Q: The target is an HPt domain-containing protein from Clostridia, possibly just one domain of it, and the binder is an antibody Fv, numbered sequentially along each chain.

Target: MFAQDEGFASLGKCLADGDLRNAFDVAHTLKGVAGNLGLTPMFNTISDIVEPLRAGTDKDTAENYKKLLDELEFFKKCI

Starting design: VH: EVQLQQSGAELVKPGASVKLSCKASGYTFTKHYMYWVKQRPGQGPEWIGEIDATDDSTKFNEKFKSKATLTVDKSSSTAYIQLSSLTSEDSAVYYCSSETYYDDSGQPVDYWGQGTTLTVSS VL: DVVMTQTPKFLLVSAGDRVTITCKASQSVSIAVAWYQQKPGQSPKLLIYYASNRYTGVPDRFTGSGYGTDFTFTISAVQAEDLAVYFCQQQYSSPYTFGGGTKLEIK

Predicted complex (target, then binder):
Amino acid sequence: MFAQDEGFASLGKCLADGDLRNAFDVAHTLKGVAGNLGLTPMFNTISDIVEPLRAGTDKDTAENYKKLLDELEFFKKCI
Amino acid sequence: EVQLQQSGAELVKPGASVKLSCKASGYTFTKHYMYWVKQRPGQGPEWIGEIDATDDSTKFNEKFKSKATLTVDKSSSTAYIQLSSLTSEDSAVYYCSSETYYDDSGQPVDYWGQGTTLTVSS
Amino acid sequence: DVVMTQTPKFLLVSAGDRVTITCKASQSVSIAVAWYQQKPGQSPKLLIYYASNRYTGVPDRFTGSGYGTDFTFTISAVQAEDLAVYFCQQQYSSPYTFGGGTKLEIK
């Protein structure tokens, strides 16, 4: 369920559209799931996406989203 | 209607510990941050730290990291701050606040508790 | 820690006057500044978020502006009920520090 592309694709679209409010909502949900599953690398990367969005900016979020997708692909290979 | 109801005033002796509560109602507690603020008379507020009720993760102002412990009880929608090794410098009003998400209209939400007065006196 | 230097500390004005309060951040905080009103005996209330956006129900006489390090909060025509202490807060970098406050009194 968590590894499905729906939430990750939605985050990517919101960031690309400059829709920071919805990007935050999606990223924060993903952070909560990653935290509760103990997925520390992804939790940290999602947190680095969440924090600029909380502050009303998209600073470094594109770079960190790319990193997040790489971590997601690694996770999929381990399951 | 959103409410953050804080516990009653405390009078404690130096060296003791105290646990203050903030009970939330009227919103989905487990989807938001709760942060704590200290305010001494005639002074600006100080941000103590926060807890994300979604995953229990915390951040602290380094000044308060050894002084304060933040927890949540998700089943009762209640946040707690425990203050240890109390001194007179800890006498203040303590506020909880949940101002970190947008509502359906795209506005941030700004809720504050009424404050709890802590007096540390020998 | 980002230091928020708020000026002035005190204003005594007449109803209808224009009030300007400034906060200067010790490093850039982008647009991540909020302004609060705290009336005597009350908890703070949000007026302005992200430097310039009025919170729900806040009258249009309250405005904010700024980016980076220099932020301004303005009351265009002060009313008697505006008697309060006003604070800025940066929300960019933890710890999310407040300014020292501005006490506004009306003659």

Where do they meet?

A: On a mostly helical surface. VH Tyr33 lies against target Phe24, His28 and Arg54. VH Asp52 and Asp55 form salt bridges with target Lys31, while VH Glu50 pairs with target Arg54 and VH Lys59 with target Glu51. VL covers target Ala55 and the adjoining loop at Gly56. Every structure and binding outcome here is computed by a predictive model, not measured.

Q: How does a design with VH Y33W and K59Y stack up against the starting sequence?

A: Far behind in predicted binding, with no reliable placement on the target. Tryptophan enlarges the ring beside target His28, and tyrosine cannot form VH Lys59's salt bridge to target Glu51. Either could be responsible.

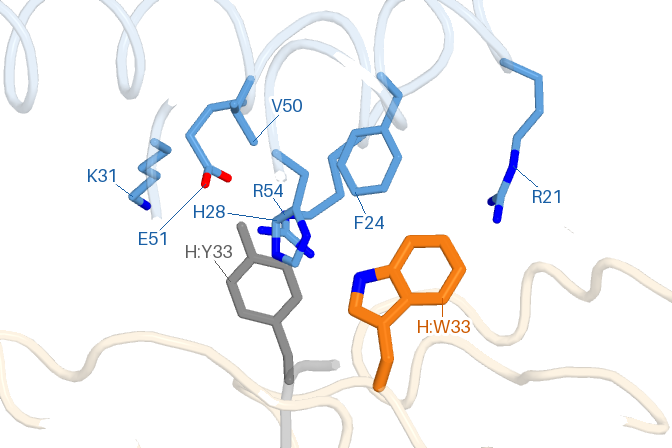
VH Y33W near target Phe24, His28 and Arg54, with the old side chain gray, the new one orange and target residues blue. Here and below, any dashes link polar atoms that lie close in one sampled model; the text counts only contacts that most of the models share.

Q: Does VH T54L and D55E with VL I31Y and Y50M hold the target more tightly?

A: Seemingly not; its predicted grip loosens greatly, and its position is uncertain. In the parent sequence, VH Thr54 rests on target Gly32 and VL Tyr50 on target Ala55 and Gly56, while VL Ile31 is peripheral. Glutamate keeps VH Asp55's charge but may be too long beside target Lys31.

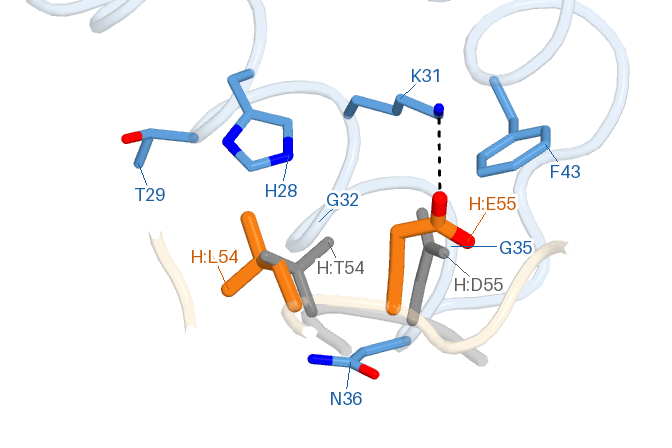
VH D55E and T54L near target Lys31, Gly32 and Asn36.

Q: Do VH A53P, T100M, Y101F and P108G leave binding intact?

A: No, predicted binding is severely impaired, and no dependable complex emerges. Of these residues, only Tyr101 makes firm contact in the parent sequence, with target Phe24. Adding one proline and removing another may reshape the binding loops.

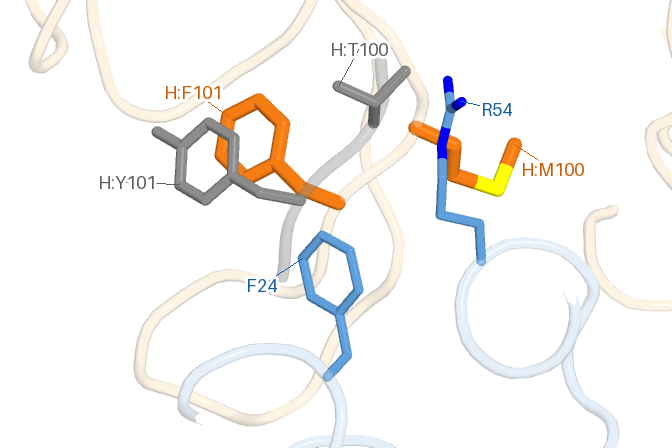
VH T100M and Y101F, laid onto the parent sequence's pose, near target Phe24 and Arg54.

Q: Do VH Y33F and D103P with VL Y50S compromise recognition?

A: No, predicted recognition is about the same, and the parent sequence stays. VH Phe33 keeps target His28 and Arg54 but loses Phe24, and VH Pro103 skims target Arg21 as aspartate does. VL Ser50 gives up tyrosine's packing and its hydrogen bond to the target Arg54 backbone, so these appear dispensable here.

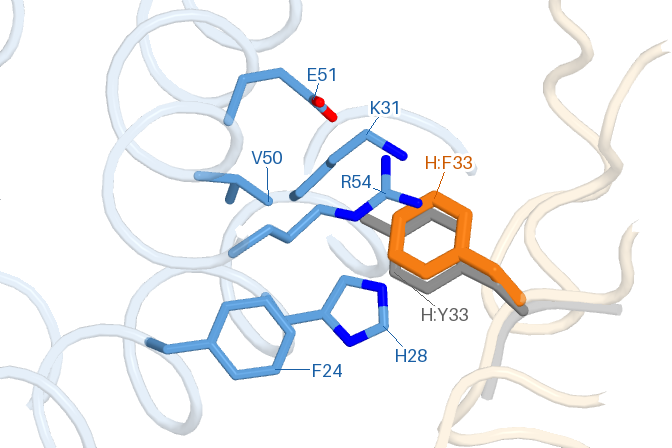
VH Y33F near target Phe24, His28 and Arg54.

Q: How does VH D55S with VL Y92F compare?

A: It is predicted to fall far behind, without a trustworthy binding mode. VL Tyr92 only grazes the target, whereas VH Asp55 pairs with target Lys31 and touches Phe43. Losing that charge is the likelier cause.

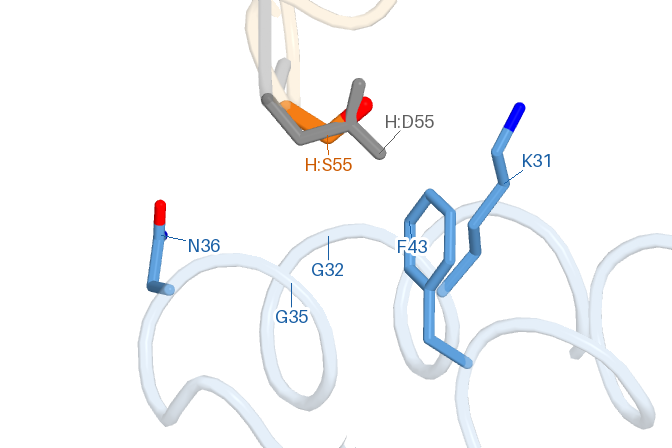
VH D55S near target Lys31 and Phe43.

Q: Do VH D55Y and G106Q tighten the hold?

A: Seemingly not; the modelled hold is much weaker and the placement unresolved. A bulky neutral ring replaces the acid facing target Lys31. VH Gly106 scarcely reaches target Arg21, but replacing it could restrict CDR-H3.

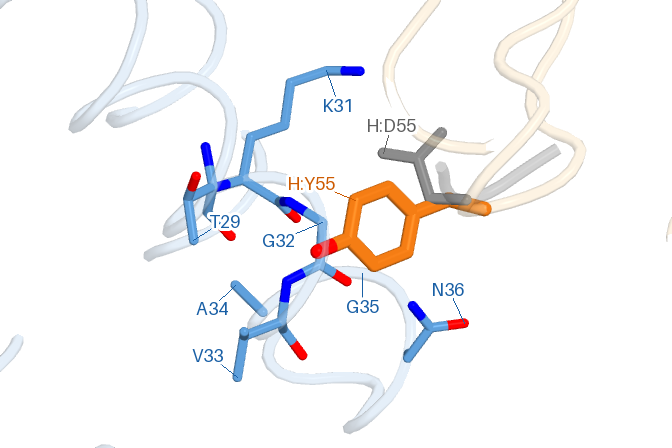
VH D55Y, laid onto the parent sequence's pose, near target Lys31, Gly32 and Asn36.

Q: Is binding preserved with VH Y33W and T54S?

A: No, it is predicted to suffer badly. VH Trp33 keeps tyrosine's partners and adds target Val50. VH Ser54 trades packing on target Gly32 for a hydrogen bond to His28. Meanwhile VL Ala32 and Tyr50 lose target Ala55, and Tyr50 loses its hydrogen bond. The larger ring may disturb how the Fv sits.

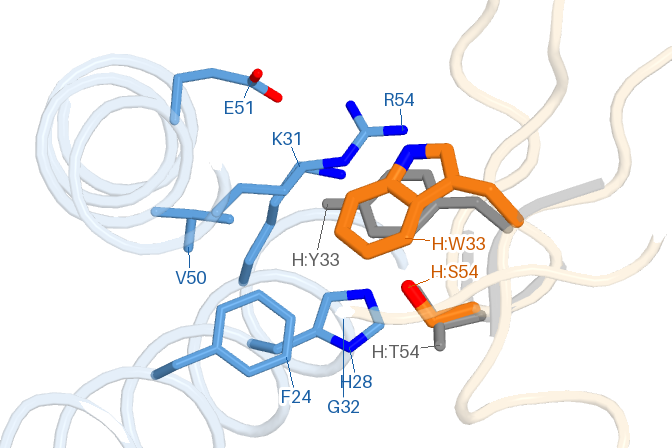
VH Y33W and T54S near target His28, Gly32, Val50 and Arg54.

Q: Does recognition suffer with VH K31R, E50D and G106I plus VL I31L?

A: Yes, predicted recognition is compromised, and the Fv binds differently. VH Asp50 pairs with target Arg21 instead of Arg54, and VH Arg31 makes no lasting contact. VH Ile106 meets target Asn36 and Phe43, and VL Leu31 meets target Val33 and Leu37. These new contacts apparently cannot replace the original arrangement.

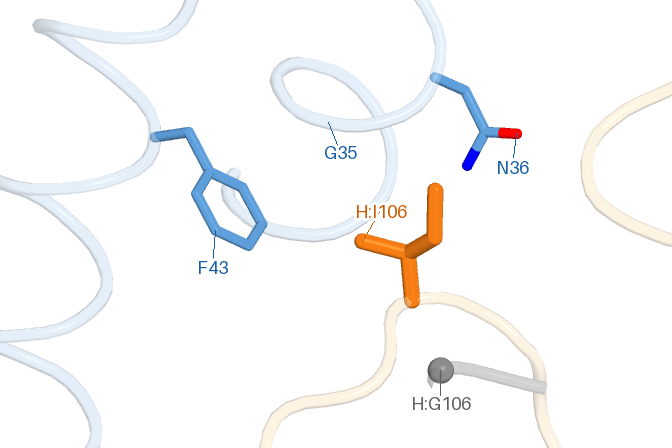
VH G106I near target Asn36 and Phe43, with the old binder laid onto the new pose.

Q: Where do VH T54I and Y101L with VL I31K and Y50F stand?

A: Ahead in predicted binding, so this becomes the parent sequence. VH Ile54 keeps threonine's contact with target Gly32 and the backbone hydrogen bond to Asn36, and adds packing against His28. VH Leu101 still meets target Phe24. VL Phe50 covers target Ala55 and Gly56 without tyrosine's hydrogen bond, and VL Lys31 brushes Gly56. Isoleucine's extra nonpolar contact may help, but no substitution is isolated.

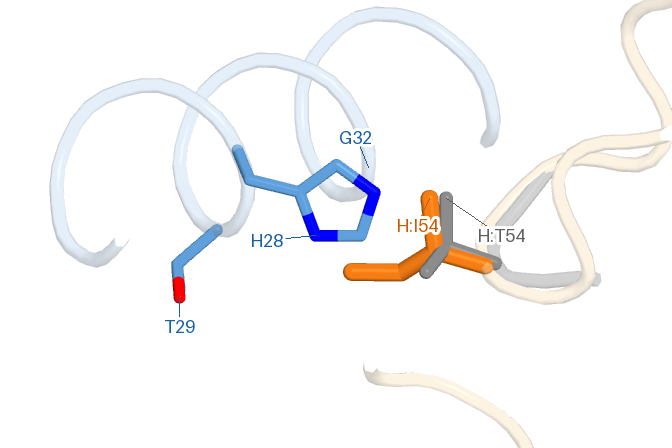
VH T54I near target His28, Thr29 and Gly32.

Q: Does VH S105L with VL Q91T hold on more tightly?

A: Seemingly yes; predicted binding improves, and both carry into the parent sequence. The contacts do not explain it: VH position 105 has no steady partner before or after, and VL position 91 still just grazes target Ala55.

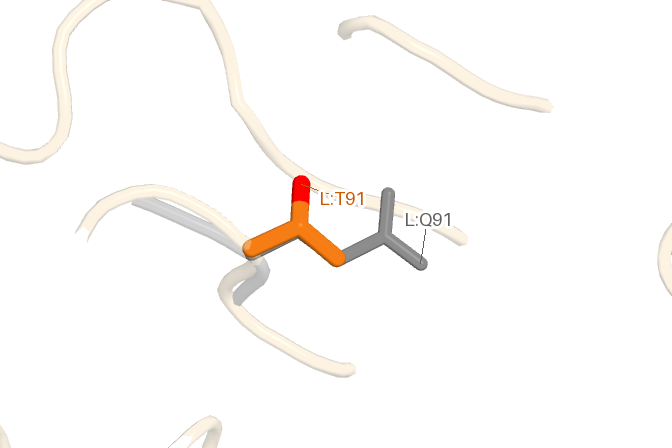
VL Q91T, with no target residue close enough to draw.

Q: Do VH Y33E, D52Q and D55E leave binding intact?

A: No, they greatly impair predicted binding, and the Fv shifts. All three positions disengage, losing the ring against target His28 and Arg54, the hydrogen bond to His28 and the salt bridges to target Lys31. VH Glu50 and Ile54 lose contacts too. VL Tyr92 gains target Lys59, evidently little compensation.

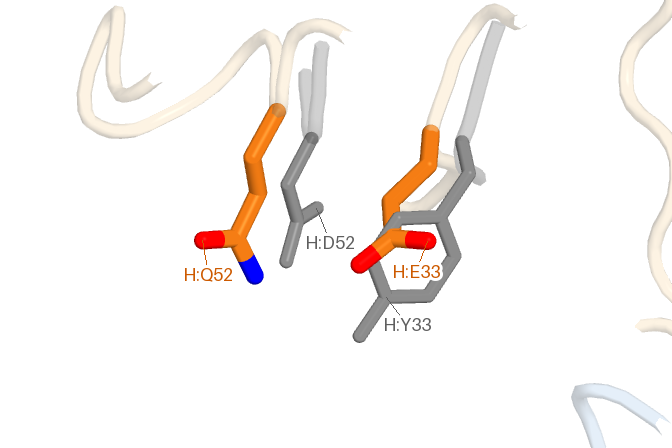
VH Y33E and D52Q, with the old binder laid onto the new pose and no target residue close enough to draw.

Q: Do VH H32F and S57A compromise recognition?

A: Yes, modelled recognition declines. VH position 32 has no stable target contact either way. Alanine lacks the hydroxyl with which VH Ser57 hydrogen-bonds to target Lys31, which plausibly accounts for the loss.

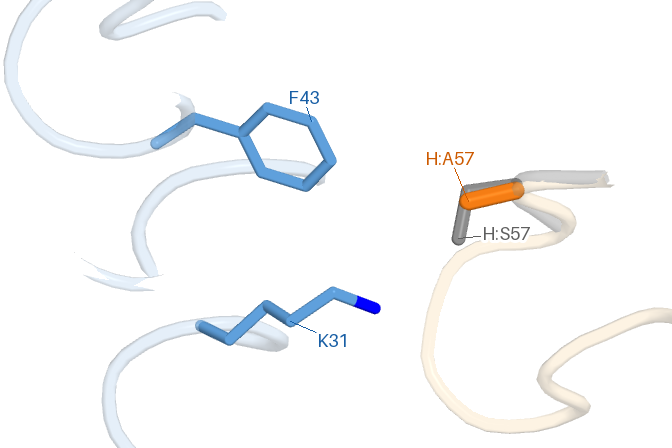
VH S57A near target Lys31 and Phe43.

Q: How does VH K59Q with VL K31G stack up against the parent sequence?

A: Far behind, according to the prediction. VH Gln59 removes a like-charge clash with target Arg54 but also the salt bridge to target Glu51. VL Gly31 loses the contact lysine makes with target Gly56 in the parent sequence. Together, those losses seem to outweigh the relief.

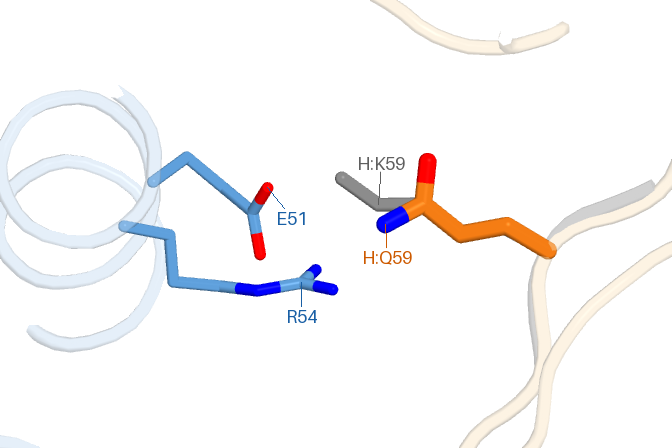
VH K59Q near target Glu51 and Arg54.

Q: Is the grip tighter with VH I54N and VL S30N?

A: Seemingly not; the computed grip is much looser. VH Asn54 still touches target His28 and hydrogen-bonds to its backbone, but loses Gly32 and Asn36. VL position 30 stays marginal beside target Thr57, while VL Lys31 loses target Gly56. A polar amide may suit isoleucine's spot poorly.

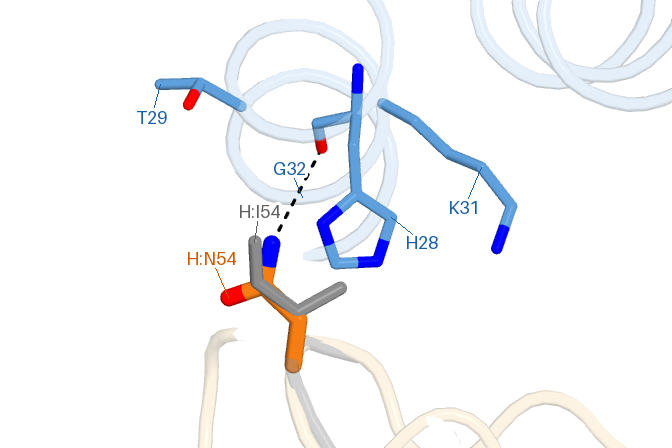
VH I54N near target His28 and Gly32.

Q: Does binding survive VH Y33W, E50D, E99P and Y102D?

A: It is predicted to deteriorate sharply, leaving no credible docking. In the parent sequence, Tyr33, Glu50 and Glu99 all engage target Arg54, the acids through salt bridges, and Tyr102 lies against target Arg21 and Phe24. Enlarging the ring, shortening one acid and removing the other may dismantle the arginine's surroundings.

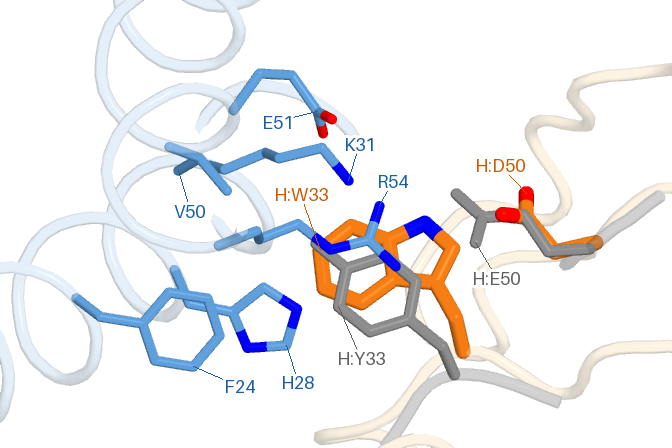
VH Y33W and E50D, laid onto the parent sequence's pose, near target His28, Glu51 and Arg54.

Q: Is recognition compromised by VH D52S with VL Y92H?

A: Yes, severely in the prediction, which cannot place the Fv with confidence. VH Asp52 both hydrogen-bonds to target His28 and pairs with target Lys31, and short, neutral serine is unlikely to do both. VL Tyr92 rests on target Ala55 in the parent sequence, so its replacement may also matter.

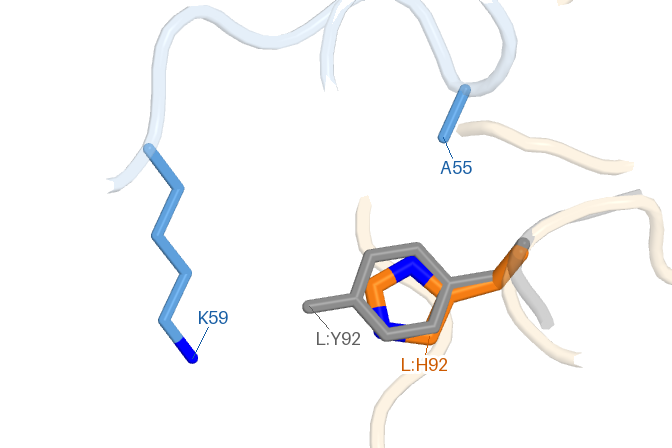
VL Y92H, laid onto the parent sequence's pose, near target Ala55 and Lys59.

Q: How do VH K31Q, A53T and T100R compare with the parent sequence?

A: They come out ahead in predicted binding and are kept. None of the new residues makes steady target contact, and the old ones make glancing contact at most. Elsewhere, VH Tyr33 gains a hydrogen bond to target His28, and VH Glu50 no longer crowds the like-charged target Glu51. The benefit is probably indirect.

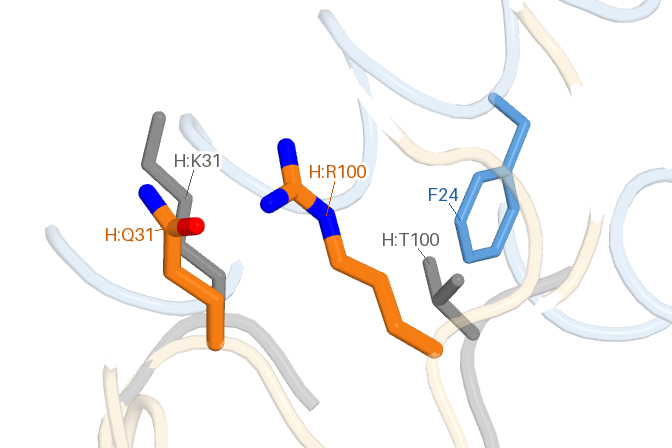
VH K31Q and T100R, shown with target Phe24.

Q: Which design is best overall?

A: That last one, predicted to bind far better than the start, with a confidently modelled interface. It carries VH K31Q, A53T, T54I, T100R, Y101L and S105L, and VL I31K, Y50F and Q91T.

Final design: VH: EVQLQQSGAELVKPGASVKLSCKASGYTFTQHYMYWVKQRPGQGPEWIGEIDTIDDSTKFNEKFKSKATLTVDKSSSTAYIQLSSLTSEDSAVYYCSSERLYDDLGQPVDYWGQGTTLTVSS VL: DVVMTQTPKFLLVSAGDRVTITCKASQSVSKAVAWYQQKPGQSPKLLIYFASNRYTGVPDRFTGSGYGTDFTFTISAVQAEDLAVYFCQQTYSSPYTFGGGTKLEIK

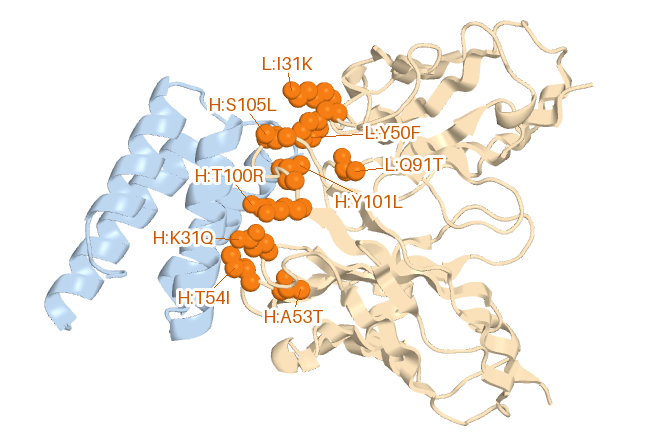
The whole final complex, with the target pale blue, the binder pale orange and side chains that differ from the start as orange spheres.

Q: What does this target want from a binder?

A: The predictions favor matched charges: VH Asp52 and Asp55, supported by Ser57's hydroxyl, around target Lys31; VH Glu50 and Glu99 at target Arg54; and VH Lys59 opposite target Glu51. They also favor tyrosine or phenylalanine at VH 33 against target His28, isoleucine at VH 54 over target Gly32, and VH Leu101 and Tyr102 against target Phe24. VL Tyr96 hydrogen-bonds to target Glu51 and Arg54, while VL 50 appears more tolerant.

They disfavor tryptophan at VH 33, serine or asparagine at VH 54, and replacing VH Asp52, Asp55 or Lys59, even with glutamate at 55. Every design combines substitutions, so these preferences for individual positions remain inferences.